Biochemist: The target is an endonuclease from Alphaproteobacteria: MMFRLLAIPAVALASMLSGTTPATAQSGTVTRHANTPPGLILQGVTVRSGATMLYLSGQLASPLDPASKTPAAQLTIADYGDTKTQTVSILNKIKGILAARGFAMGDIIKMTVFVAGDPKLNGKMDFAGMNDGFKQFFGTTENPNTVARSTVQVAALAGPAFLVEIEVTAAK

The starting nanobody, numbered sequentially, is: QLQLVESGGGLVQAGGSLRLSCTASGSALLMGWFRQGPGKEREFVAVIFIWNGNIYYVDSVKGRFTISRDNAKNTLYLQMNSLKSEDTAVYYCAATASSSLEFNYWGKGTRVTVSS

Computed backbone of the complex, before any changes:
């Protein structure tokens, strides 16, 4: 009987190993709600009063060649890479921006992904490529958390070379 | 495009074991087992994330069922131990590809009957 109260924190940790919702970092102010079954993204996130919130502007990919002197207006999709490559570029940039403010990728609660049509896909968004980039940063050993996410195809981004823009909100 | 073929179902006494197999014809993002018992809605049983190996079970099977995957054979397994009559169902293999977040690929199912 007494071991139930004292062991519940430890037994709860052990029980989470046997197929409970993944051991996500559940702060006292942030609760992540998985789908049933759990999937690539969350159903939602509850943020209670007292959380520190960080809202980032949308980010675009950096050129594959960081030494390029070509003006941005003259760069093409080939200079940034495909949807997967641009997604990875953006998420690395977001990781750095978060770190400068004392946040980690695991603190992201909400993501909005804007995807331009890819000429190689007859103007359709490359949803698979975006997800292949996304999964490198979420649901991993380094970041076991995932996010509430919307993905939409847009008519255009800030330039014709961009295939992806990502906006995130973090809380902890 | 992604085809899933289940096997291994059958009749087993309560307390017994069965191993289900599912061979996939292509790449998946998530794979899993679902089941539908008589007069019940379909429920997930176990899911594995292909890229990181994370595994999730419905509470009623934890400690009794084990999901695993043979990457070389592109085959998903469900080891079912300590079977109960309430485990009687048609078991379906299912998958999600990177092109969708939903389980859009389903096998035809394999029947498991657990007798008292």
């Amino acid at each position: 009987m007494m071991f139930r109260l004292l062991a519940i924190p430890a037994v709860a940790l052990a029980s989470m190993l046997s197929g409970t919702t993944p051991a996500t970092a559940q702060s006292g102010t942030v609760t992540r709600h998985a789908n049933t079954p759990p999937g690539l993204i969350l159903q939602g996130v509850t943020v209670r009063s007292g959380a520190t919130m960080l809202y980032l502007s949308g980010q675009l990919a950096s050129p594959l060649d960081p030494a390029s002197k070509t003006p941005a207006a003259q760069l093409t999709i080939a200079d940034y890479g495909d949807t997967k490559t641009q997604t990875v570029s953006i998420l690395n940039k977001i990781k750095g921006i978060l770190a400068a403010r004392g946040f980690a990728m695991g603190d992201i609660i909400k993501m909005t992904v804007f995807v331009a049509g890819d000429p190689k896909l007859n103007g359709k968004m490359d949803f698979a490529g975006m997800n292949d980039g996304f999964k490198q940063f979420f649901g991993t050993t380094e970041n076991p958390n995932t996010v509430a996410r919307s993905t939409v195809q847009v008519a255009a981004l800030a330039g014709p070379a961009f295939l992806v823009e990502i906006e995130v909100t973090a809380a902890k | 495009q992604l085809q899933l073929v289940e096997s291994g179902g059958g009749l087993v006494q309560a307390g017994g074991s069965l191993r289900l197999s599912c061979t996939a014809s292509g790449s998946a993002l998530l794979m899993g087992w679902f089941r539908q018992g008589p007069g019940k809605e379909r429920e997930f049983v176990a899911v594995i994330f292909i890229w990181n190996g994370n595994i999730y079970y419905v509470d009623s099977v934890k400690g009794r069922f084990t999901i695993s995957r043979d990457n070389a054979k592109n085959t998903l397994y469900l080891q079912m131990n300590s079977l109960k009559s309430e485990d009687t169902a048609v078991y379906y293999c299912a998958a999600t590809a990177s092109s969708s977040l939903e389980f859009n690929y389903w096998g035809k199912g394999t029947r498991v009957t657990v007798s008292s």

Structural biologist: All structures and binding outcomes here are computed, so experiments might show something different.

Biochemist: Do Phe49Leu and Leu101Glu together make the nanobody a poorer binder?

Structural biologist: Yes, it is predicted to be far poorer. Originally, binder Phe49 rests on target Pro38 and Gly39, and binder Leu101 on target Leu40, Ile41 and Phe127. A charge probably suits that oily patch badly, but the variant has no reliable placement, and the swaps' effects cannot be separated.

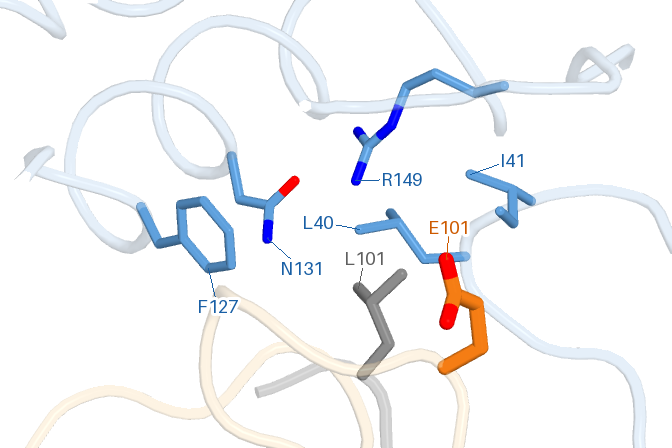
Leu101Glu near target Leu40, Ile41 and Phe127, with the old side chain gray, the new orange and target residues blue. These views use one predicted model apiece and draw its polar contacts as dashes; some don't hold up in repeat predictions, and the text doesn't count them.

Biochemist: Would Ser99Thr with Leu101Val be preferred over the start?

Structural biologist: No, the start is expected to bind far better. Binder Ser99 only grazes target Phe127 and Ala128, so I suspect position 101, where valine stays hydrophobic but reaches less far. The new contacts are too uncertain to confirm that.

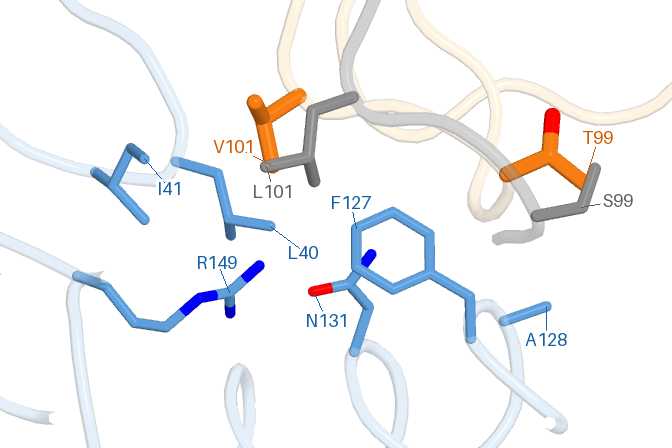
Leu101Val and Ser99Thr near target Leu40, Ile41, Phe127 and Ala128.

Biochemist: Do Val47Leu, Asn52Tyr and Tyr56Ile weaken or strengthen the grip?

Structural biologist: They greatly weaken the predicted grip. Beforehand, binder Val47 meets target Pro37, Asn52 hydrogen-bonds to the target's Gly139 backbone, and Tyr56 lies against target Pro22 and Pro38. Reshaping all three may spoil the fit, though no dependable complex emerges to show how.

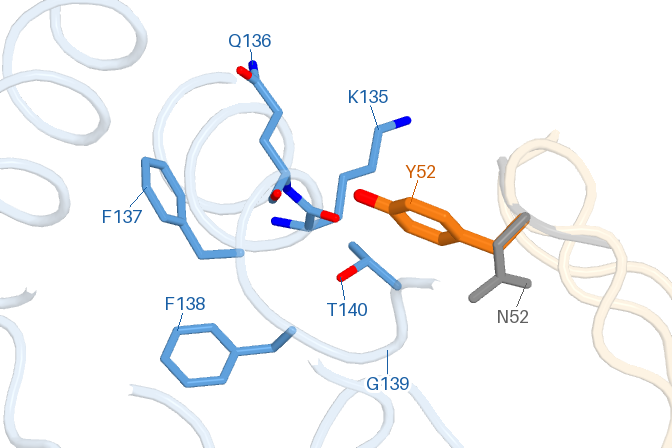
Asn52Tyr overlaid on the earlier pose, near target Phe138, Gly139 and Thr140.

Biochemist: Is the Phe103Arg variant a poorer binder?

Structural biologist: Yes, much poorer in the model. Binder Phe103 sits against target Pro37, and aromatic rings pair well with proline. Flexible, charged arginine probably cannot replace that surface, although its position is uncertain.

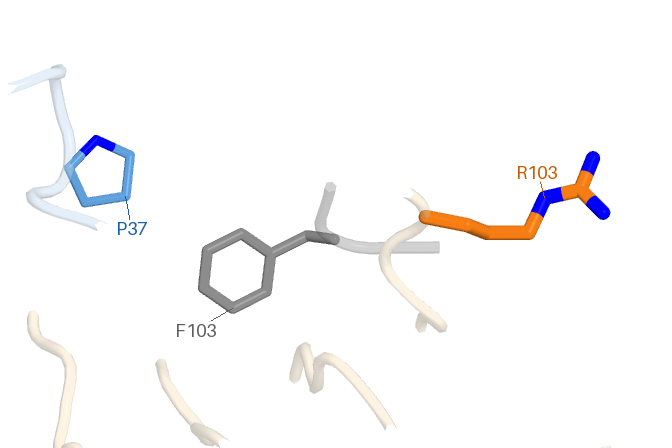
Phe103Arg overlaid on the earlier pose, beside target Pro37.

Biochemist: Would Leu101Ser alone be preferred?

Structural biologist: No, the start is predicted to bind far better, and the variant finds no convincing orientation. This round isolates binder Leu101: small, polar serine presumably leaves target Leu40, Ile41 and Phe127 uncovered.

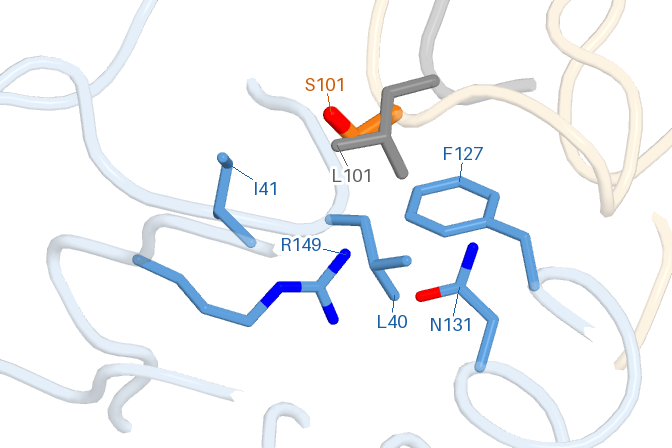
Leu101Ser near target Leu40, Ile41 and Phe127.

Biochemist: Does Ser99Asp weaken or strengthen the grip?

Structural biologist: It strengthens the modelled grip, so this variant becomes the working design. Both serine and aspartate only brush target Phe127 and Ala128, so the contacts do not explain the gain.

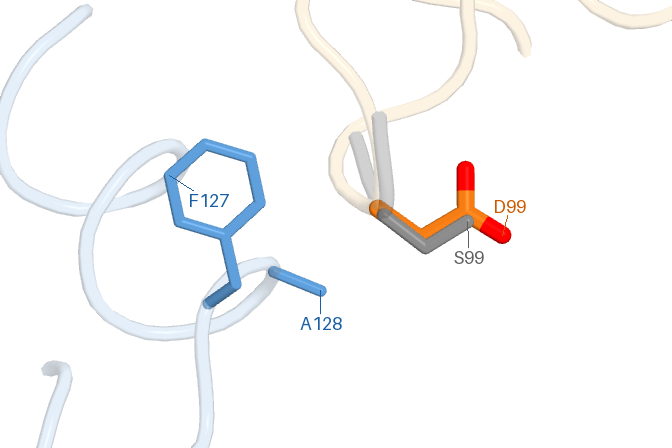
Ser99Asp beside target Phe127 and Ala128.

Biochemist: Do Val47Met, Phe49Leu and Asn52Ile give a poorer binder than the working design?

Structural biologist: Yes, far poorer by prediction, with no trustworthy arrangement. Binder Val47 and Phe49 normally cover target Pro37 through Gly39, and isoleucine lacks the amide that binder Asn52 can offer target Gly139. Altered packing and a lost hydrogen bond could both contribute.

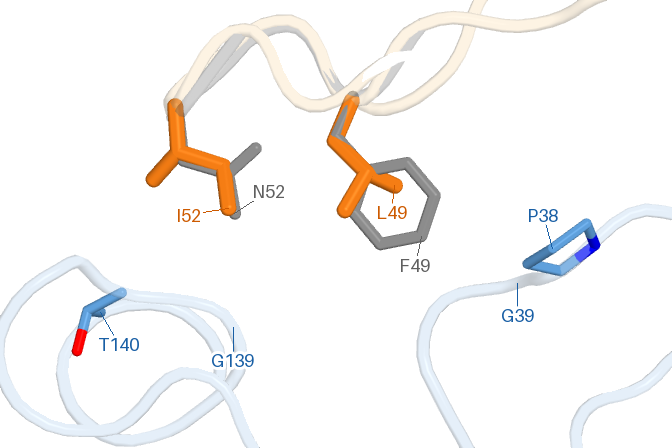
Asn52Ile and Phe49Leu overlaid on the earlier pose, near target Pro38, Gly39 and Gly139.

Biochemist: Would Leu30Gln, Phe49Leu and Leu101Glu be preferred?

Structural biologist: No, the working design is expected to bind far better. Binder positions 30 and 49 go from packing to glancing contact around target Gly39. Binder Glu101 still meets target Ile41 and Phe127 and gains a salt bridge with Arg149, but loses target Leu40. The charge pair apparently cannot repay the combined losses.

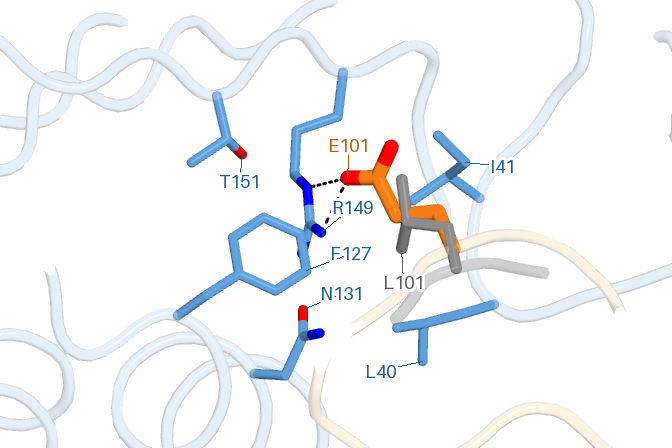
Leu101Glu near target Leu40, Ile41, Phe127 and Arg149.

Biochemist: Do Leu30Glu and Ile50Leu loosen or tighten the hold?

Structural biologist: They tighten the predicted hold, and both carry forward. Binder position 30 trades packing on target Gly39 for light contact with Pro37 through Gly39, while position 50 has no lasting contact either way. Binder Leu101 newly reaches target Asn131, which may help, but neither swap can claim the credit.

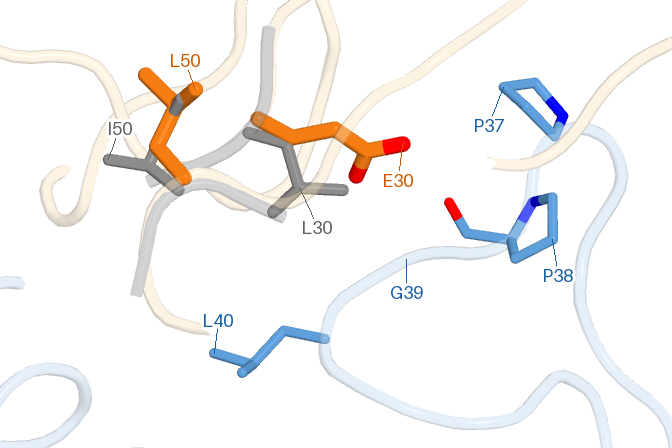
Leu30Glu and Ile50Leu with target Pro37, Pro38, Gly39 and Leu40.

Biochemist: Is a variant with Tyr56Leu, Asp99Leu and Phe103Ile a poorer binder?

Structural biologist: Yes, it is computed to be far poorer. It removes the binder's rings from target Pro38 and Pro37, along with the previously favorable aspartate near target Phe127 and Ala128. Each loss could matter, but the replacements cannot be placed reliably.

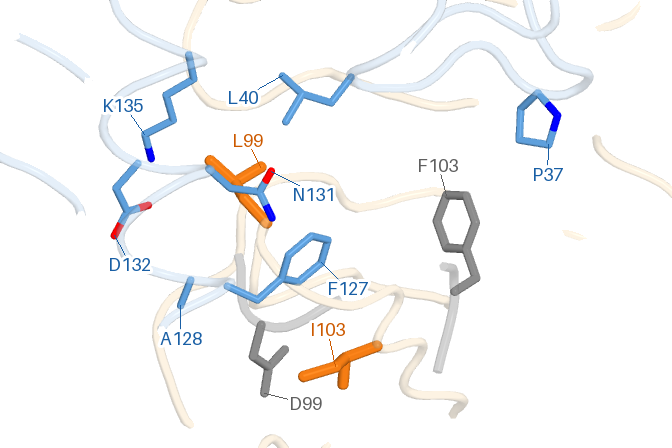
Asp99Leu and Phe103Ile overlaid on the earlier pose, near target Pro37, Phe127 and Ala128.

Biochemist: Would Leu29Thr, Glu30Val and Phe49Gln be preferred?

Structural biologist: Yes, this variant is predicted to bind better and becomes the working design. Binder position 29 leaves target Leu40 to pack against and hydrogen-bond with Lys135. Binder Gln49 replaces ring packing with hydrogen bonds to the target's Pro38 and Gly39 backbone, while position 30 still only skims that loop.

Elsewhere, binder Trp51 gains packing on target Lys135 and a hydrogen bond to the Phe138 backbone, and binder Ser98 bonds to target Lys135, though binder Leu101 loses target Asn131. The richer polar network plausibly explains the joint gain.

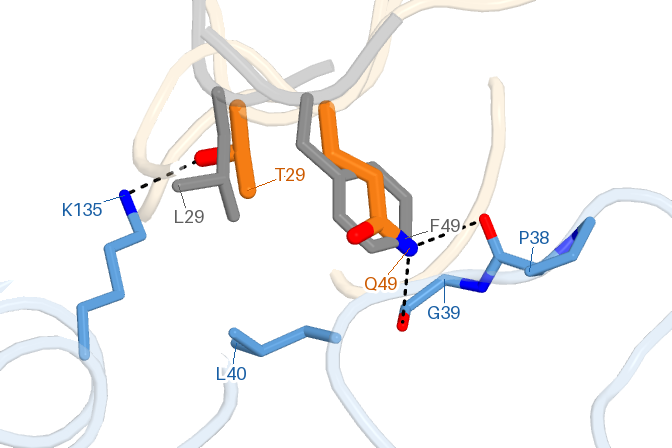
Phe49Gln and Leu29Thr near target Pro38, Gly39, Leu40 and Lys135.

Biochemist: Do Val30Thr, Tyr56Glu and Phe103Leu weaken or strengthen the grip?

Structural biologist: They weaken it sharply in the model. Binder Glu56 still lies against target Pro38, but Leu103 scarcely reaches target Pro37, where phenylalanine packs. Binder position 30 loses its faint contact, and Gln49 its bond to target Gly39. The hold on this loop seems to slacken at several points.

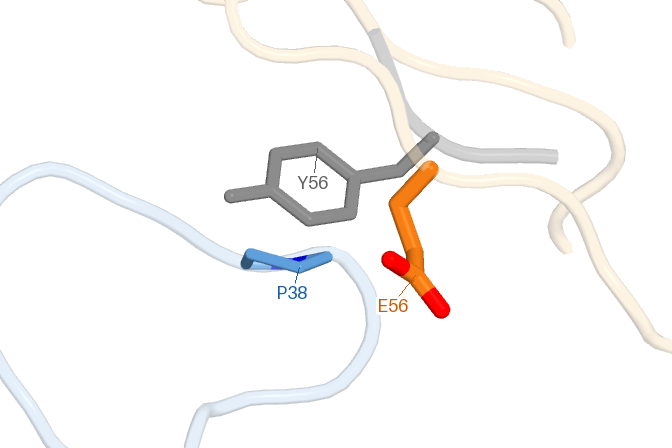
Tyr56Glu beside target Pro38.

Biochemist: Do Thr29Asn and Ser100Tyr make a poorer binder?

Structural biologist: Yes, predicted binding falls steeply. Binder Asn29 keeps the hydrogen bond to target Lys135 but loses threonine's packing, and Tyr100, like serine, hardly touches target Phe127. Binder Asp99 takes over packing on target Ala128 from binder Ser98, which also loses its bonds to target Asp132 and Lys135. That disruption is a likely cost.

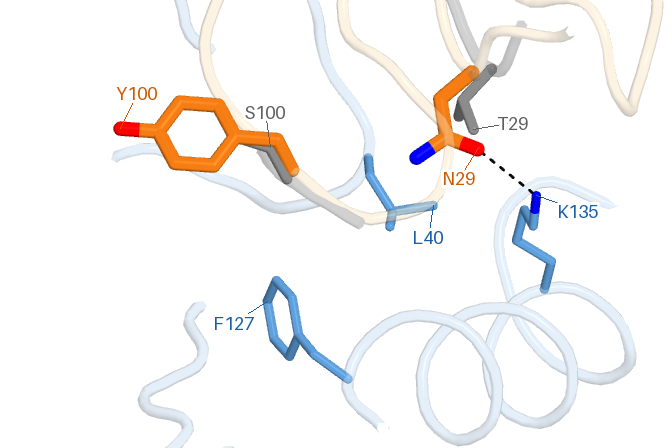
Thr29Asn and Ser100Tyr near target Leu40, Phe127 and Lys135.

Biochemist: Would Trp51Tyr be preferred?

Structural biologist: No, the working design is expected to bind better. Tyrosine preserves packing against target Leu40, Lys135 and Gly139, but loses the hydrogen bonds to the Phe138 and Gly139 backbone. Tryptophan's ring NH probably offers a geometry that the hydroxyl cannot match.

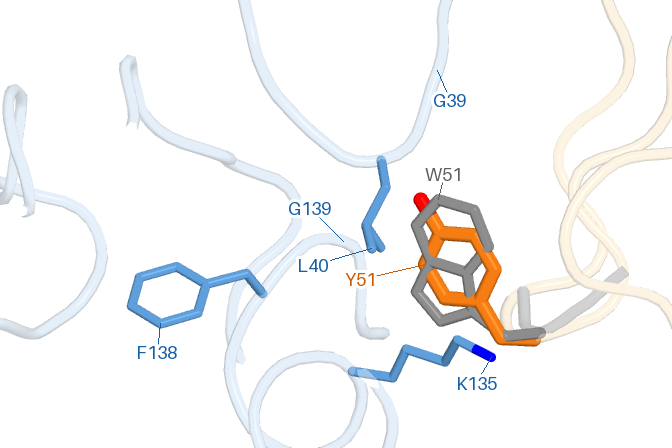
Trp51Tyr near target Leu40, Lys135, Phe138 and Gly139.

Biochemist: Do Thr29Asp, Val30Gln and Gln49Phe weaken or strengthen the grip?

Structural biologist: They weaken the predicted grip. Binder Asp29 keeps packing on target Lys135 and forms a salt bridge with it, but sits near the like charge of target Asp132. Binder Gln30 gains a backbone bond to target Pro38, while Phe49 exchanges bonds to target Pro38 and Gly39 for packing. Binder Trp51 also loses its bond to target Phe138. Repulsion and lost bonds may outweigh the gains.

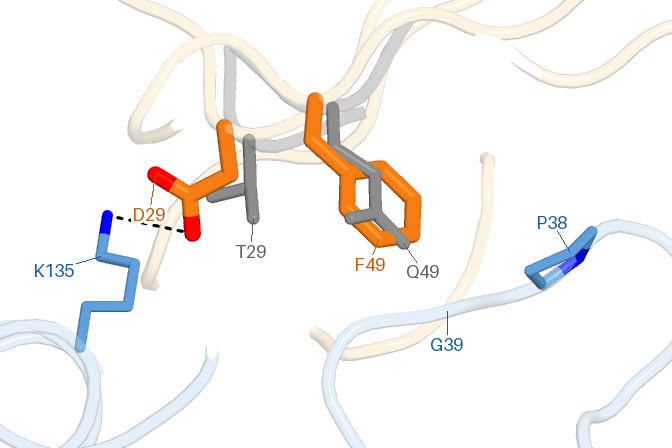
Gln49Phe and Thr29Asp near target Pro38, Gly39 and Lys135.

Biochemist: Which design ranks highest overall?

Structural biologist: The one carrying Leu29Thr, Leu30Val, Phe49Gln, Ile50Leu and Ser99Asp. Its interface is modelled confidently, and it is predicted to bind far better than the start: QLQLVESGGGLVQAGGSLRLSCTASGSATVMGWFRQGPGKEREFVAVIQLWNGNIYYVDSVKGRFTISRDNAKNTLYLQMNSLKSEDTAVYYCAATASDSLEFNYWGKGTRVTVSS

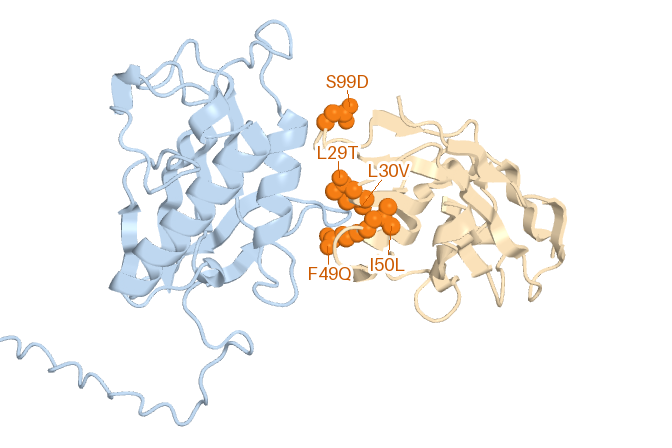
The whole complex, with the target pale blue, the binder pale orange and side chains differing from the start as orange spheres.

Biochemist: What does this target want from a binder?

Structural biologist: The predictions favor hydrophobic packing combined with well-placed hydrogen bonds. Binder Leu101 covers target Leu40, Ile41 and Phe127. Binder Phe103, Phe34, Phe44 and Val47 surround target Pro37, and binder Tyr56 meets target Pro38.

For hydrogen bonding, they favor binder Trp51 and Asn52 at the target's backbone around Gly139, binder Gln49 at target Pro38 and Gly39, and small hydroxyl-bearing binder Thr29 and Ser98 at the target helix carrying Lys135. Binder Asp99 also helps, for unclear reasons.

Single swaps argue against serine at binder position 101, arginine at 103 and tyrosine at 51. Combined swaps suggest, less firmly, avoiding shorter or charged replacements for Leu101, removal of the rings at 56 and 103, and an acid at 29, even when it gains a salt bridge.